Substitutions in a minibinder against a NUDIX hydrolase

The target was a NUDIX family hydrolase from the Microgenomates group.

Target sequence: MSRYHQDEETRVSGERHAGIVIKDKKILLIHRIKEGYEYYVFPGGHRRIDETGSQTVIREAAEETGIKVNDPELAFEFKDYRTRNTDYYYFCEGNQGDQPHLNGEEAGADPEVDYYDPLWINLEKIEELNILPKYAKWWLIEFLKNK

Starting binder sequence: DDDDEDDIESYFMSEAELAAILLRNALEYARNRGLSSAGEKYIKLVRKKFSGVSEDVLEELVEEAEQ

Here is the predicted structure of the unmutated complex.
Amino acid sequence: MSRYHQDEETRVSGERHAGIVIKDKKILLIHRIKEGYEYYVFPGGHRRIDETGSQTVIREAAEETGIKVNDPELAFEFKDYRTRNTDYYYFCEGNQGDQPHLNGEEAGADPEVDYYDPLWINLEKIEELNILPKYAKWWLIEFLKNK
Amino acid sequence: DDDDEDDIESYFMSEAELAAILLRNALEYARNRGLSSAGEKYIKLVRKKFSGVSEDVLEELVEEAEQ
């Protein structure tokens, strides 16, 4: 088989595609504690060379949270001049699947463990959380205020 | 790998770096879609929110992005 078969699973570096998945005034985030830092991230990841950004978000949300998302629509993109990466953020409708889970094994916050817990978080609480990256948090908050 | 490092590096982002990223992206948004009242309001919101950041520092960081 040709080079294209080998490249189907190749990830595109420098691009991250993430979902802003909102259902019933809650947003889907992943709670992390790693190396003593507590933060929250959007479900997402690197695009495979044969995927669109929307397909990436659908795949990554399912893998990371178990939530099926629909109709990702590009809302915003950020270029981080320090890393030269571009992050793409998609509004998604997450009406499939009720409770996020994938490895819902550990619920404790142990700063010496790589903690991973997908969950729905009330939109009213997001300003209080260390959501990363900070520019995506800022944009989301300002966007929601202007709706 | 890259996924985790990209996320945690934003944890340490300074106020000036955050303001610069937001402003550069707001300016690129306005440039790419033509100037609009929404784009201009976004730029003003960024400048107002981060008014504690030196204008010289902010402009230097924005200029680096446009290279």

All structures and binding outcomes below were predictions from modelled interfaces, not measurements.

The first mutant combined Asp6→Asn and Ile8→Pro in the binder's first helix. Asp6 had no stable contact, while Ile8 lay against target Tyr37 and Tyr39. The pair was predicted to render the binder less sticky toward the target. No reliable pose emerged, possibly because proline distorted the helix.

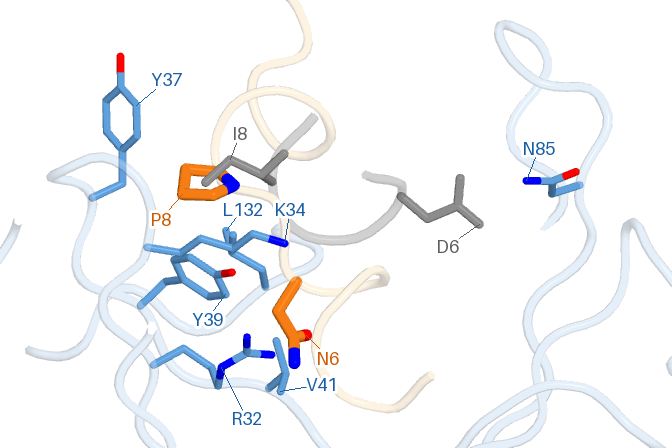
Asp6→Asn and Ile8→Pro overlaid on the parent's pose near target Tyr37 and Tyr39, with old side chains gray, new ones orange and target residues blue. Here and below, any dashes link polar atoms that lie close in one sampled model; only those that persist from model to model count as bonds in the text.

Glu17→Lys and Ala20→Val altered the second helix, where Glu17 grazed target Tyr81 and Ala20 had no lasting partner. Following these substitutions, predicted binding was reduced. The complex could not be modelled with confidence, although lysine might have been repelled by nearby target Arg82.

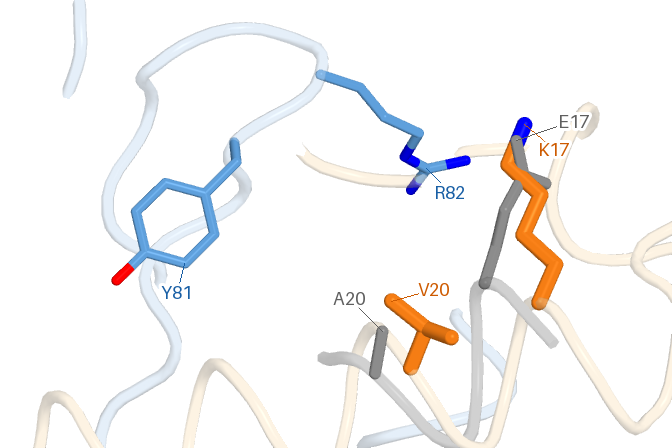
Glu17→Lys and Ala20→Val with target Tyr81 and Arg82.

Met13→Lys was paired with Asn25→Leu. Met13, in a loop, rested on target Tyr135, and Asn25, in the second helix, touched target Phe78 and hydrogen-bonded to the Lys79 backbone. This binder was expected to bind much less tightly. Its placement was uncertain; a charge against the aromatic ring or crowding by leucine could have been responsible.

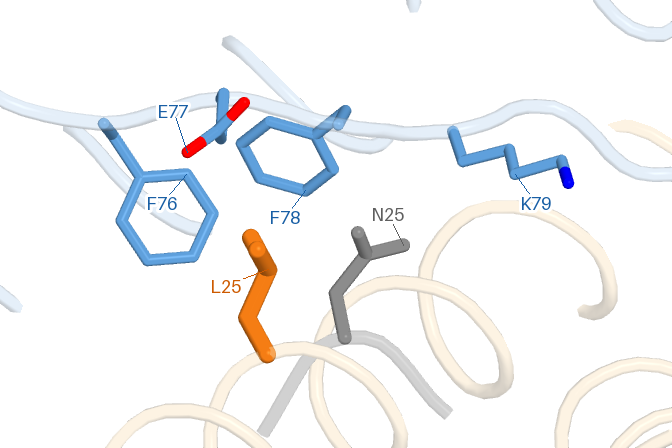
Asn25→Leu overlaid on the parent's pose beside target Phe78 and Lys79.

Glu17→Gly and Phe50→Tyr changed the residue skimming target Tyr81 and a loop residue lying on target Trp138. They rendered the binder far less sticky in the prediction, and no dependable pose was found. Glycine may have loosened the second helix, or the added hydroxyl may have suited the tryptophan contact poorly.

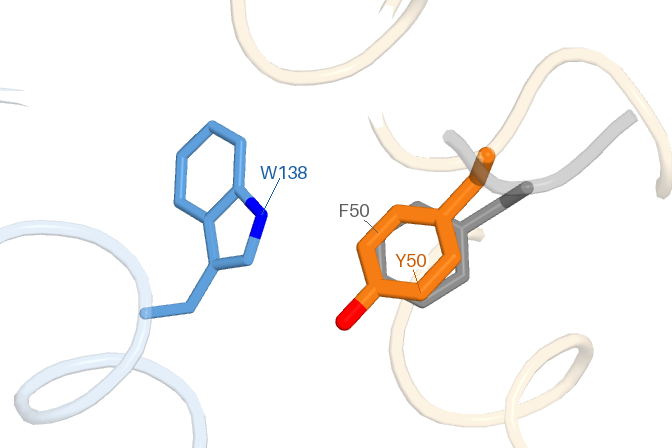
Phe50→Tyr beside target Trp138.

Ala20→Tyr and Leu22→Ala both fell in the second helix. Ala20 had no regular contact, whereas Leu22 sat among target Phe78, Tyr135 and Trp138. Computed binding was reduced, and the binding mode was unresolved. Alanine probably left this aromatic patch underfilled, though the bulky tyrosine could also have interfered.

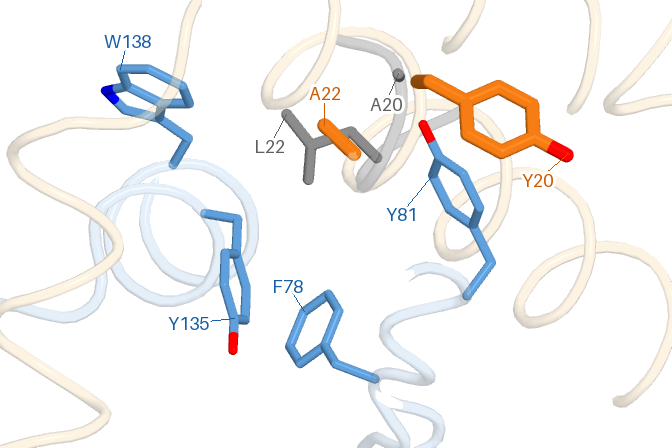
Leu22→Ala and Ala20→Tyr with target Phe78, Tyr81, Tyr135 and Trp138.

Val46→Ala and Glu64→Arg affected the binder's third and fourth helices. Val46 touched target Trp138, and binder Glu64 had no persistent contact. The mutant was predicted to bind less tightly than the parent. It lacked a trustworthy pose, perhaps because alanine covered less of the tryptophan ring.

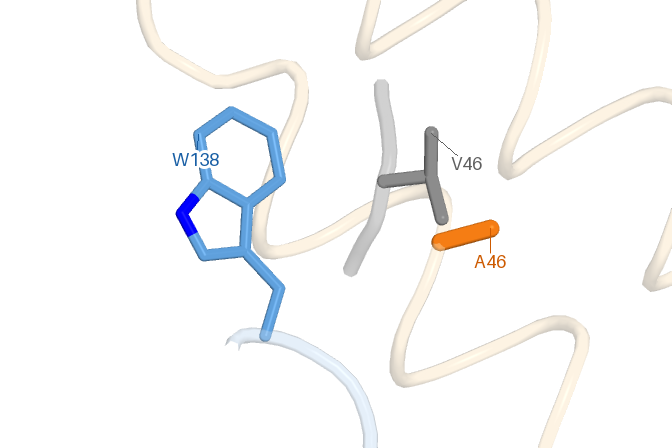
Val46→Ala beside target Trp138.

Asn25→Gln came with Tyr42→Ala. Asn25 met target Phe78 and the Lys79 backbone, and Tyr42, in the third helix, spanned target Phe76, Trp138 and Trp139. The modelled binder became far less sticky and could not be placed reliably. Removing a broad aromatic contact was a plausible cause, as was the extra length of glutamine.

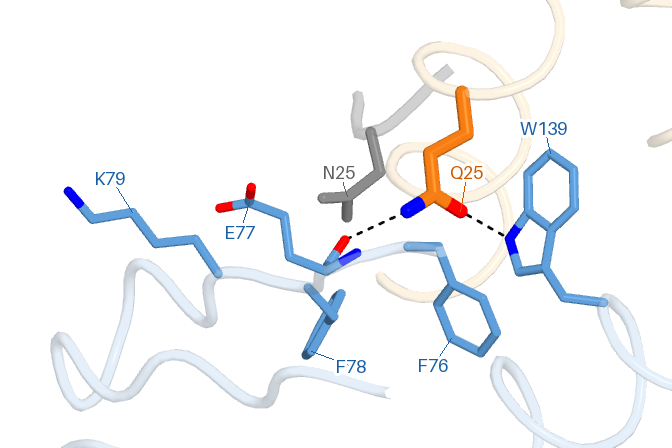
Asn25→Gln with target Phe76, Phe78, Lys79 and Trp139.

Asp3→Asn and Glu17→Trp each removed a negative charge. Asp3, near the binder's amino terminus, brushed target Arg16 and His46, and Glu17 brushed target Tyr81. Following these substitutions, predicted binding was sharply reduced, with no convincing pose. Such marginal contacts did not explain the loss, though both acids may have complemented nearby target arginines.

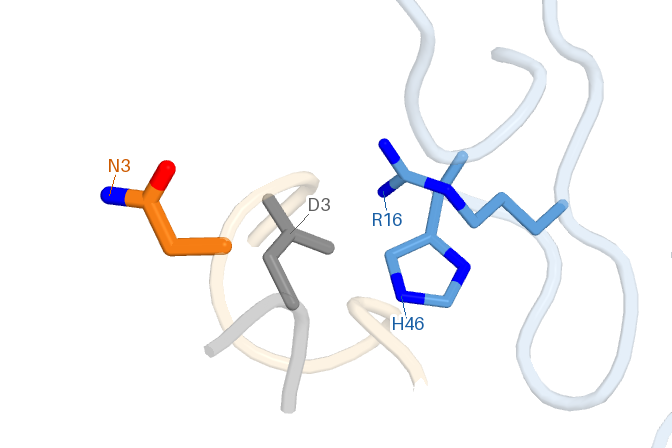
Asp3→Asn overlaid on the parent's pose near target Arg16 and His46.

Ile8→Leu and Arg24→Asp replaced a first-helix residue against target Tyr37 and Tyr39 and a second-helix residue against target Tyr81. This binder was expected to bind more tightly and became the parent. The pose shifted, leaving Leu8 on Tyr39 and Asp24 without a stable partner. Binder Asp7 gained a salt bridge to target Arg16, and the backbone of binder Ser10 hydrogen-bonded to target Arg82, while that serine lost target Pro133 and Lys134. The benefit may have come from reseating the first helix, which leucine generally favors more than isoleucine does, but neither substitution was tested alone.

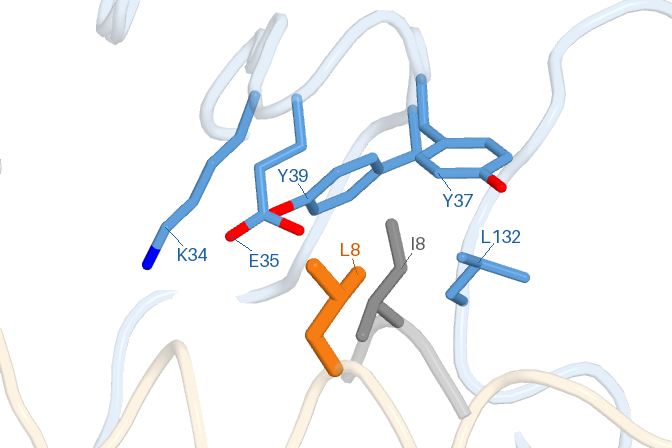
Ile8→Leu with target Tyr37, Tyr39 and Leu132.

Ile21→Lys and Leu22→Phe changed neighbors in the second helix. Ile21 lay between target Tyr81 and Tyr135, and Leu22 occupied the adjoining aromatic patch. Together they were predicted to make the binder far less sticky. No credible complex resulted, suggesting that this surface tolerated a buried charge or a larger ring poorly.

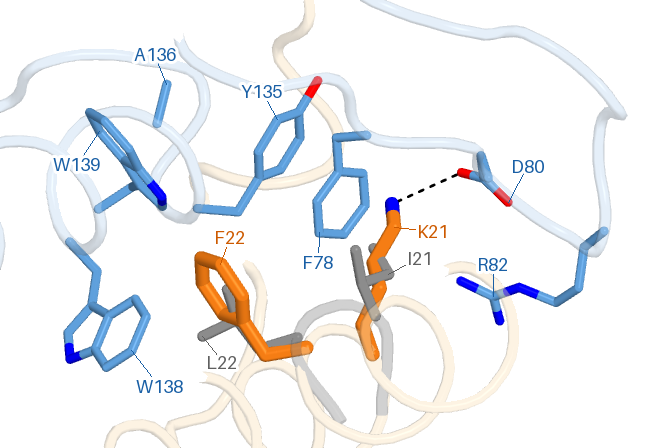
Ile21→Lys and Leu22→Phe with target Phe78, Tyr135, Trp138 and Trp139.

Ser10→Asn, in the first helix, was combined with Val46→Ile, in the third. Ser10 had its backbone hydrogen bond to target Arg82, and Val46 rested on target Trp138. Computed binding was enhanced, and both substitutions were carried forward. Asn10 hydrogen-bonded to Arg82 and reached target Leu132 and Pro133, while Ile46 stayed on Trp138. Binder Asp7 exchanged its salt bridge for a hydrogen bond to target Tyr39. Either slightly larger side chain may have filled the interface better.

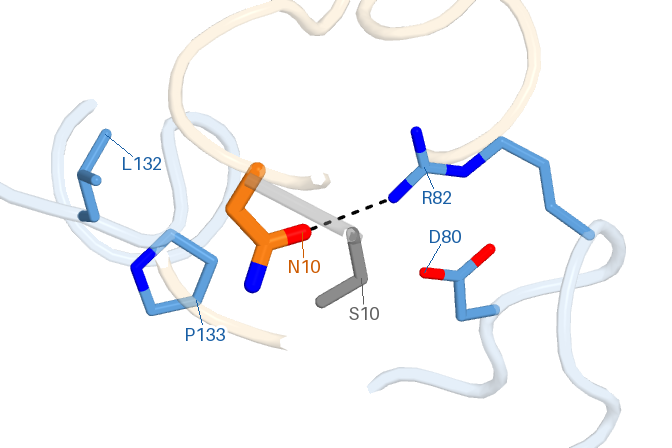
Ser10→Asn, with the earlier binder overlaid on the new pose, near target Arg82, Leu132 and Pro133.

Ile21→Val and Phe50→Tyr modified the contact with target Tyr81 and Tyr135 and the loop contact with target Trp138. The mutant was predicted to bind less tightly. Val21 retained both tyrosines, but Tyr50 no longer held Trp138, and binder Ile46 also lost that ring as binder Lys49 gained it. Poorer hydrophobic coverage of the tryptophan was a likely reason, consistent with the earlier Tyr50 mutant, although the smaller valine may have contributed.

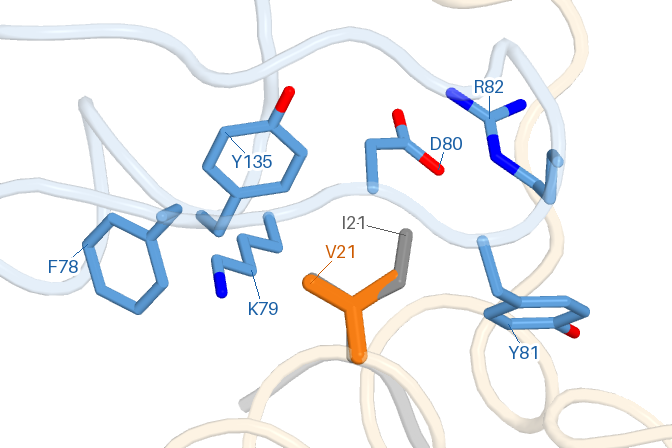
Ile21→Val with target Phe78, Tyr81 and Tyr135.

Leu18→Ile and Asn25→Val both lay in the second helix. Leu18 contacted target Lys134 and Tyr135, and Asn25 still engaged target Phe78 and the Lys79 backbone. The pair rendered the modelled binder stickier, making it the new parent. Ile18 kept the same partners, while Val25 gave up the hydrogen bond and nestled against Phe78 and target Trp139. Binder Ile21 added target Phe78 and Asp80, and binder Leu22 added Trp139. A compact nonpolar residue at position 25 may have let the helix settle closer than leucine or glutamine allowed, apparently outweighing several hydrogen bonds lost by the first helix.

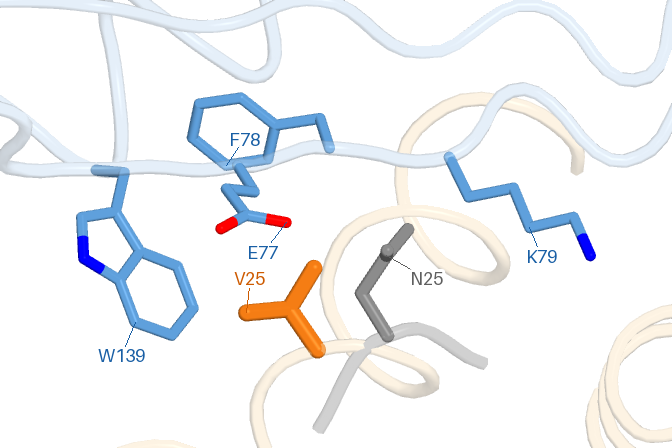
Asn25→Val with target Phe78, Lys79 and Trp139.

Glu15→Asp and Val25→Ala shortened two second-helix side chains. Glu15 had no consistent contact, and Val25 touched target Phe78 and Trp139. Following these substitutions, predicted binding was essentially unaltered, and the parent was kept. Asp15 remained unengaged and Ala25 reached both rings, suggesting that a small nonpolar group sufficed. Target Arg82 lost a salt bridge with binder Glu17 but gained hydrogen bonds with binder Glu9 and Asn10.

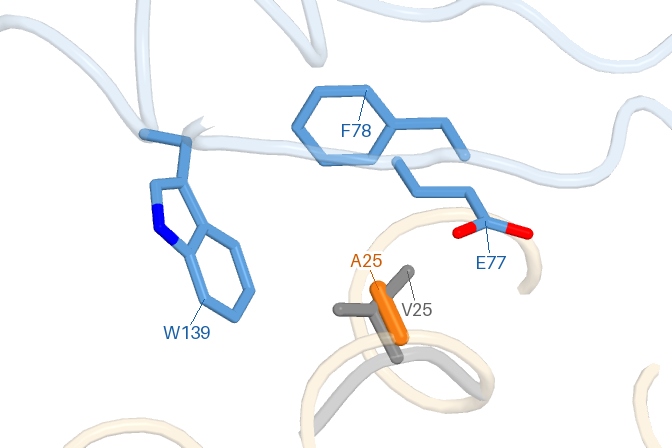
Val25→Ala with target Phe78 and Trp139.

Leu8→Ala and Met13→Phe replaced a first-helix residue now lying on target Tyr37 and the loop residue on target Tyr135. This binder was expected to bind much less tightly. Ala8 contacted target Tyr37 and Tyr39, and Phe13 spread across target Phe78, Arg82, Pro133 and Tyr135. However, the pose moved, breaking the salt bridge from binder Asp4 to target Lys34 and the hydrogen bond from binder Asp7 to Tyr39. The altered side-chain sizes may have forced a poorer seating despite the added contacts.

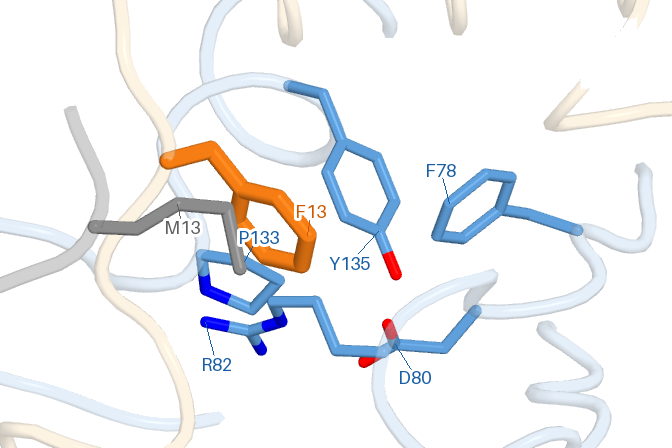
Met13→Phe with target Phe78, Arg82, Pro133 and Tyr135.

Ala20→Gly and Leu22→Phe again altered the second helix. In this parent Ala20 touched target Tyr81, and Leu22 lay against target Tyr135, Trp138 and Trp139. The binder was predicted to become far less sticky, and its pose could not be established. As in the earlier Phe22 mutant, the ring may have been too large, and glycine could also have weakened the helix.

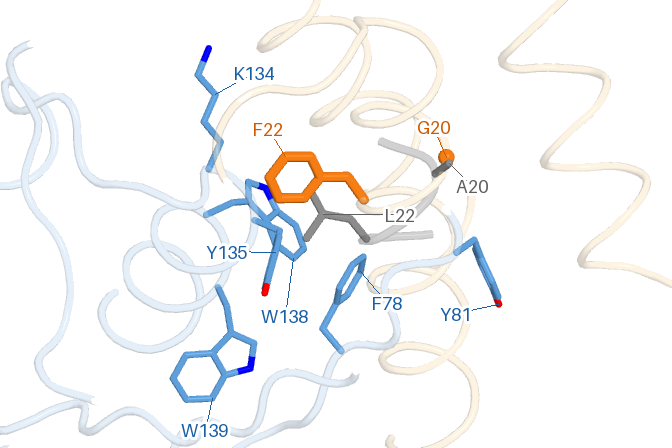
Leu22→Phe and Ala20→Gly with target Tyr81, Tyr135, Trp138 and Trp139.

The best design overall carried Ile8→Leu, Ser10→Asn, Leu18→Ile, Arg24→Asp, Asn25→Val and Val46→Ile. It had a confidently modelled interface and was predicted to bind far better than the starting binder.

Final binder sequence: DDDDEDDLENYFMSEAEIAAILLDVALEYARNRGLSSAGEKYIKLIRKKFSGVSEDVLEELVEEAEQ

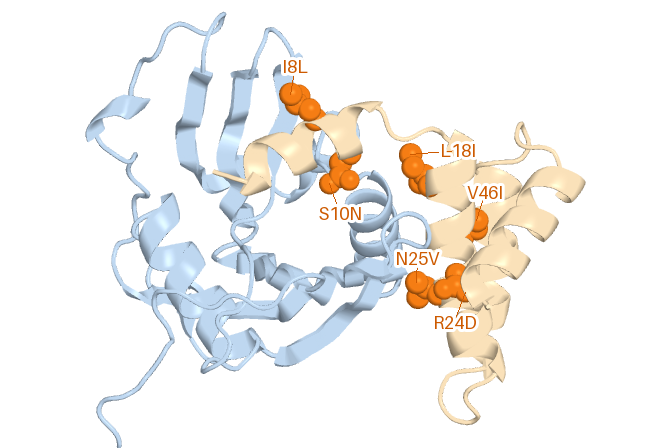
The final complex, with the target pale blue, the binder pale orange and side chains differing from the start as orange spheres.

The predictions favored close nonpolar coverage of target Phe78, Tyr81, Tyr135, Trp138 and Trp139. On the binder, this meant methionine at 13, isoleucine at 18 and 21, leucine at 22, a small side chain such as valine or alanine at 25, and tyrosine at 42 with isoleucine at 46 over Trp138. In the first helix, binder Leu8, Tyr11 and Phe12 covered target Tyr37, and binder Asn10 met target Leu132 and Pro133. Acidic residues at binder positions 4 and 17 complemented target Arg32, Lys34 and Arg82.

The predictions disfavored designs with proline or glycine in the contacting helices, lysine or phenylalanine at 13, lysine at 21, longer side chains at 25, tyrosine at 50, changes to Glu17 or Ala20, or truncation at 42 or 46. At 22, both shrinking and enlarging the leucine accompanied weaker predicted binding. Because all substitutions came in pairs, these individual preferences remained inferences.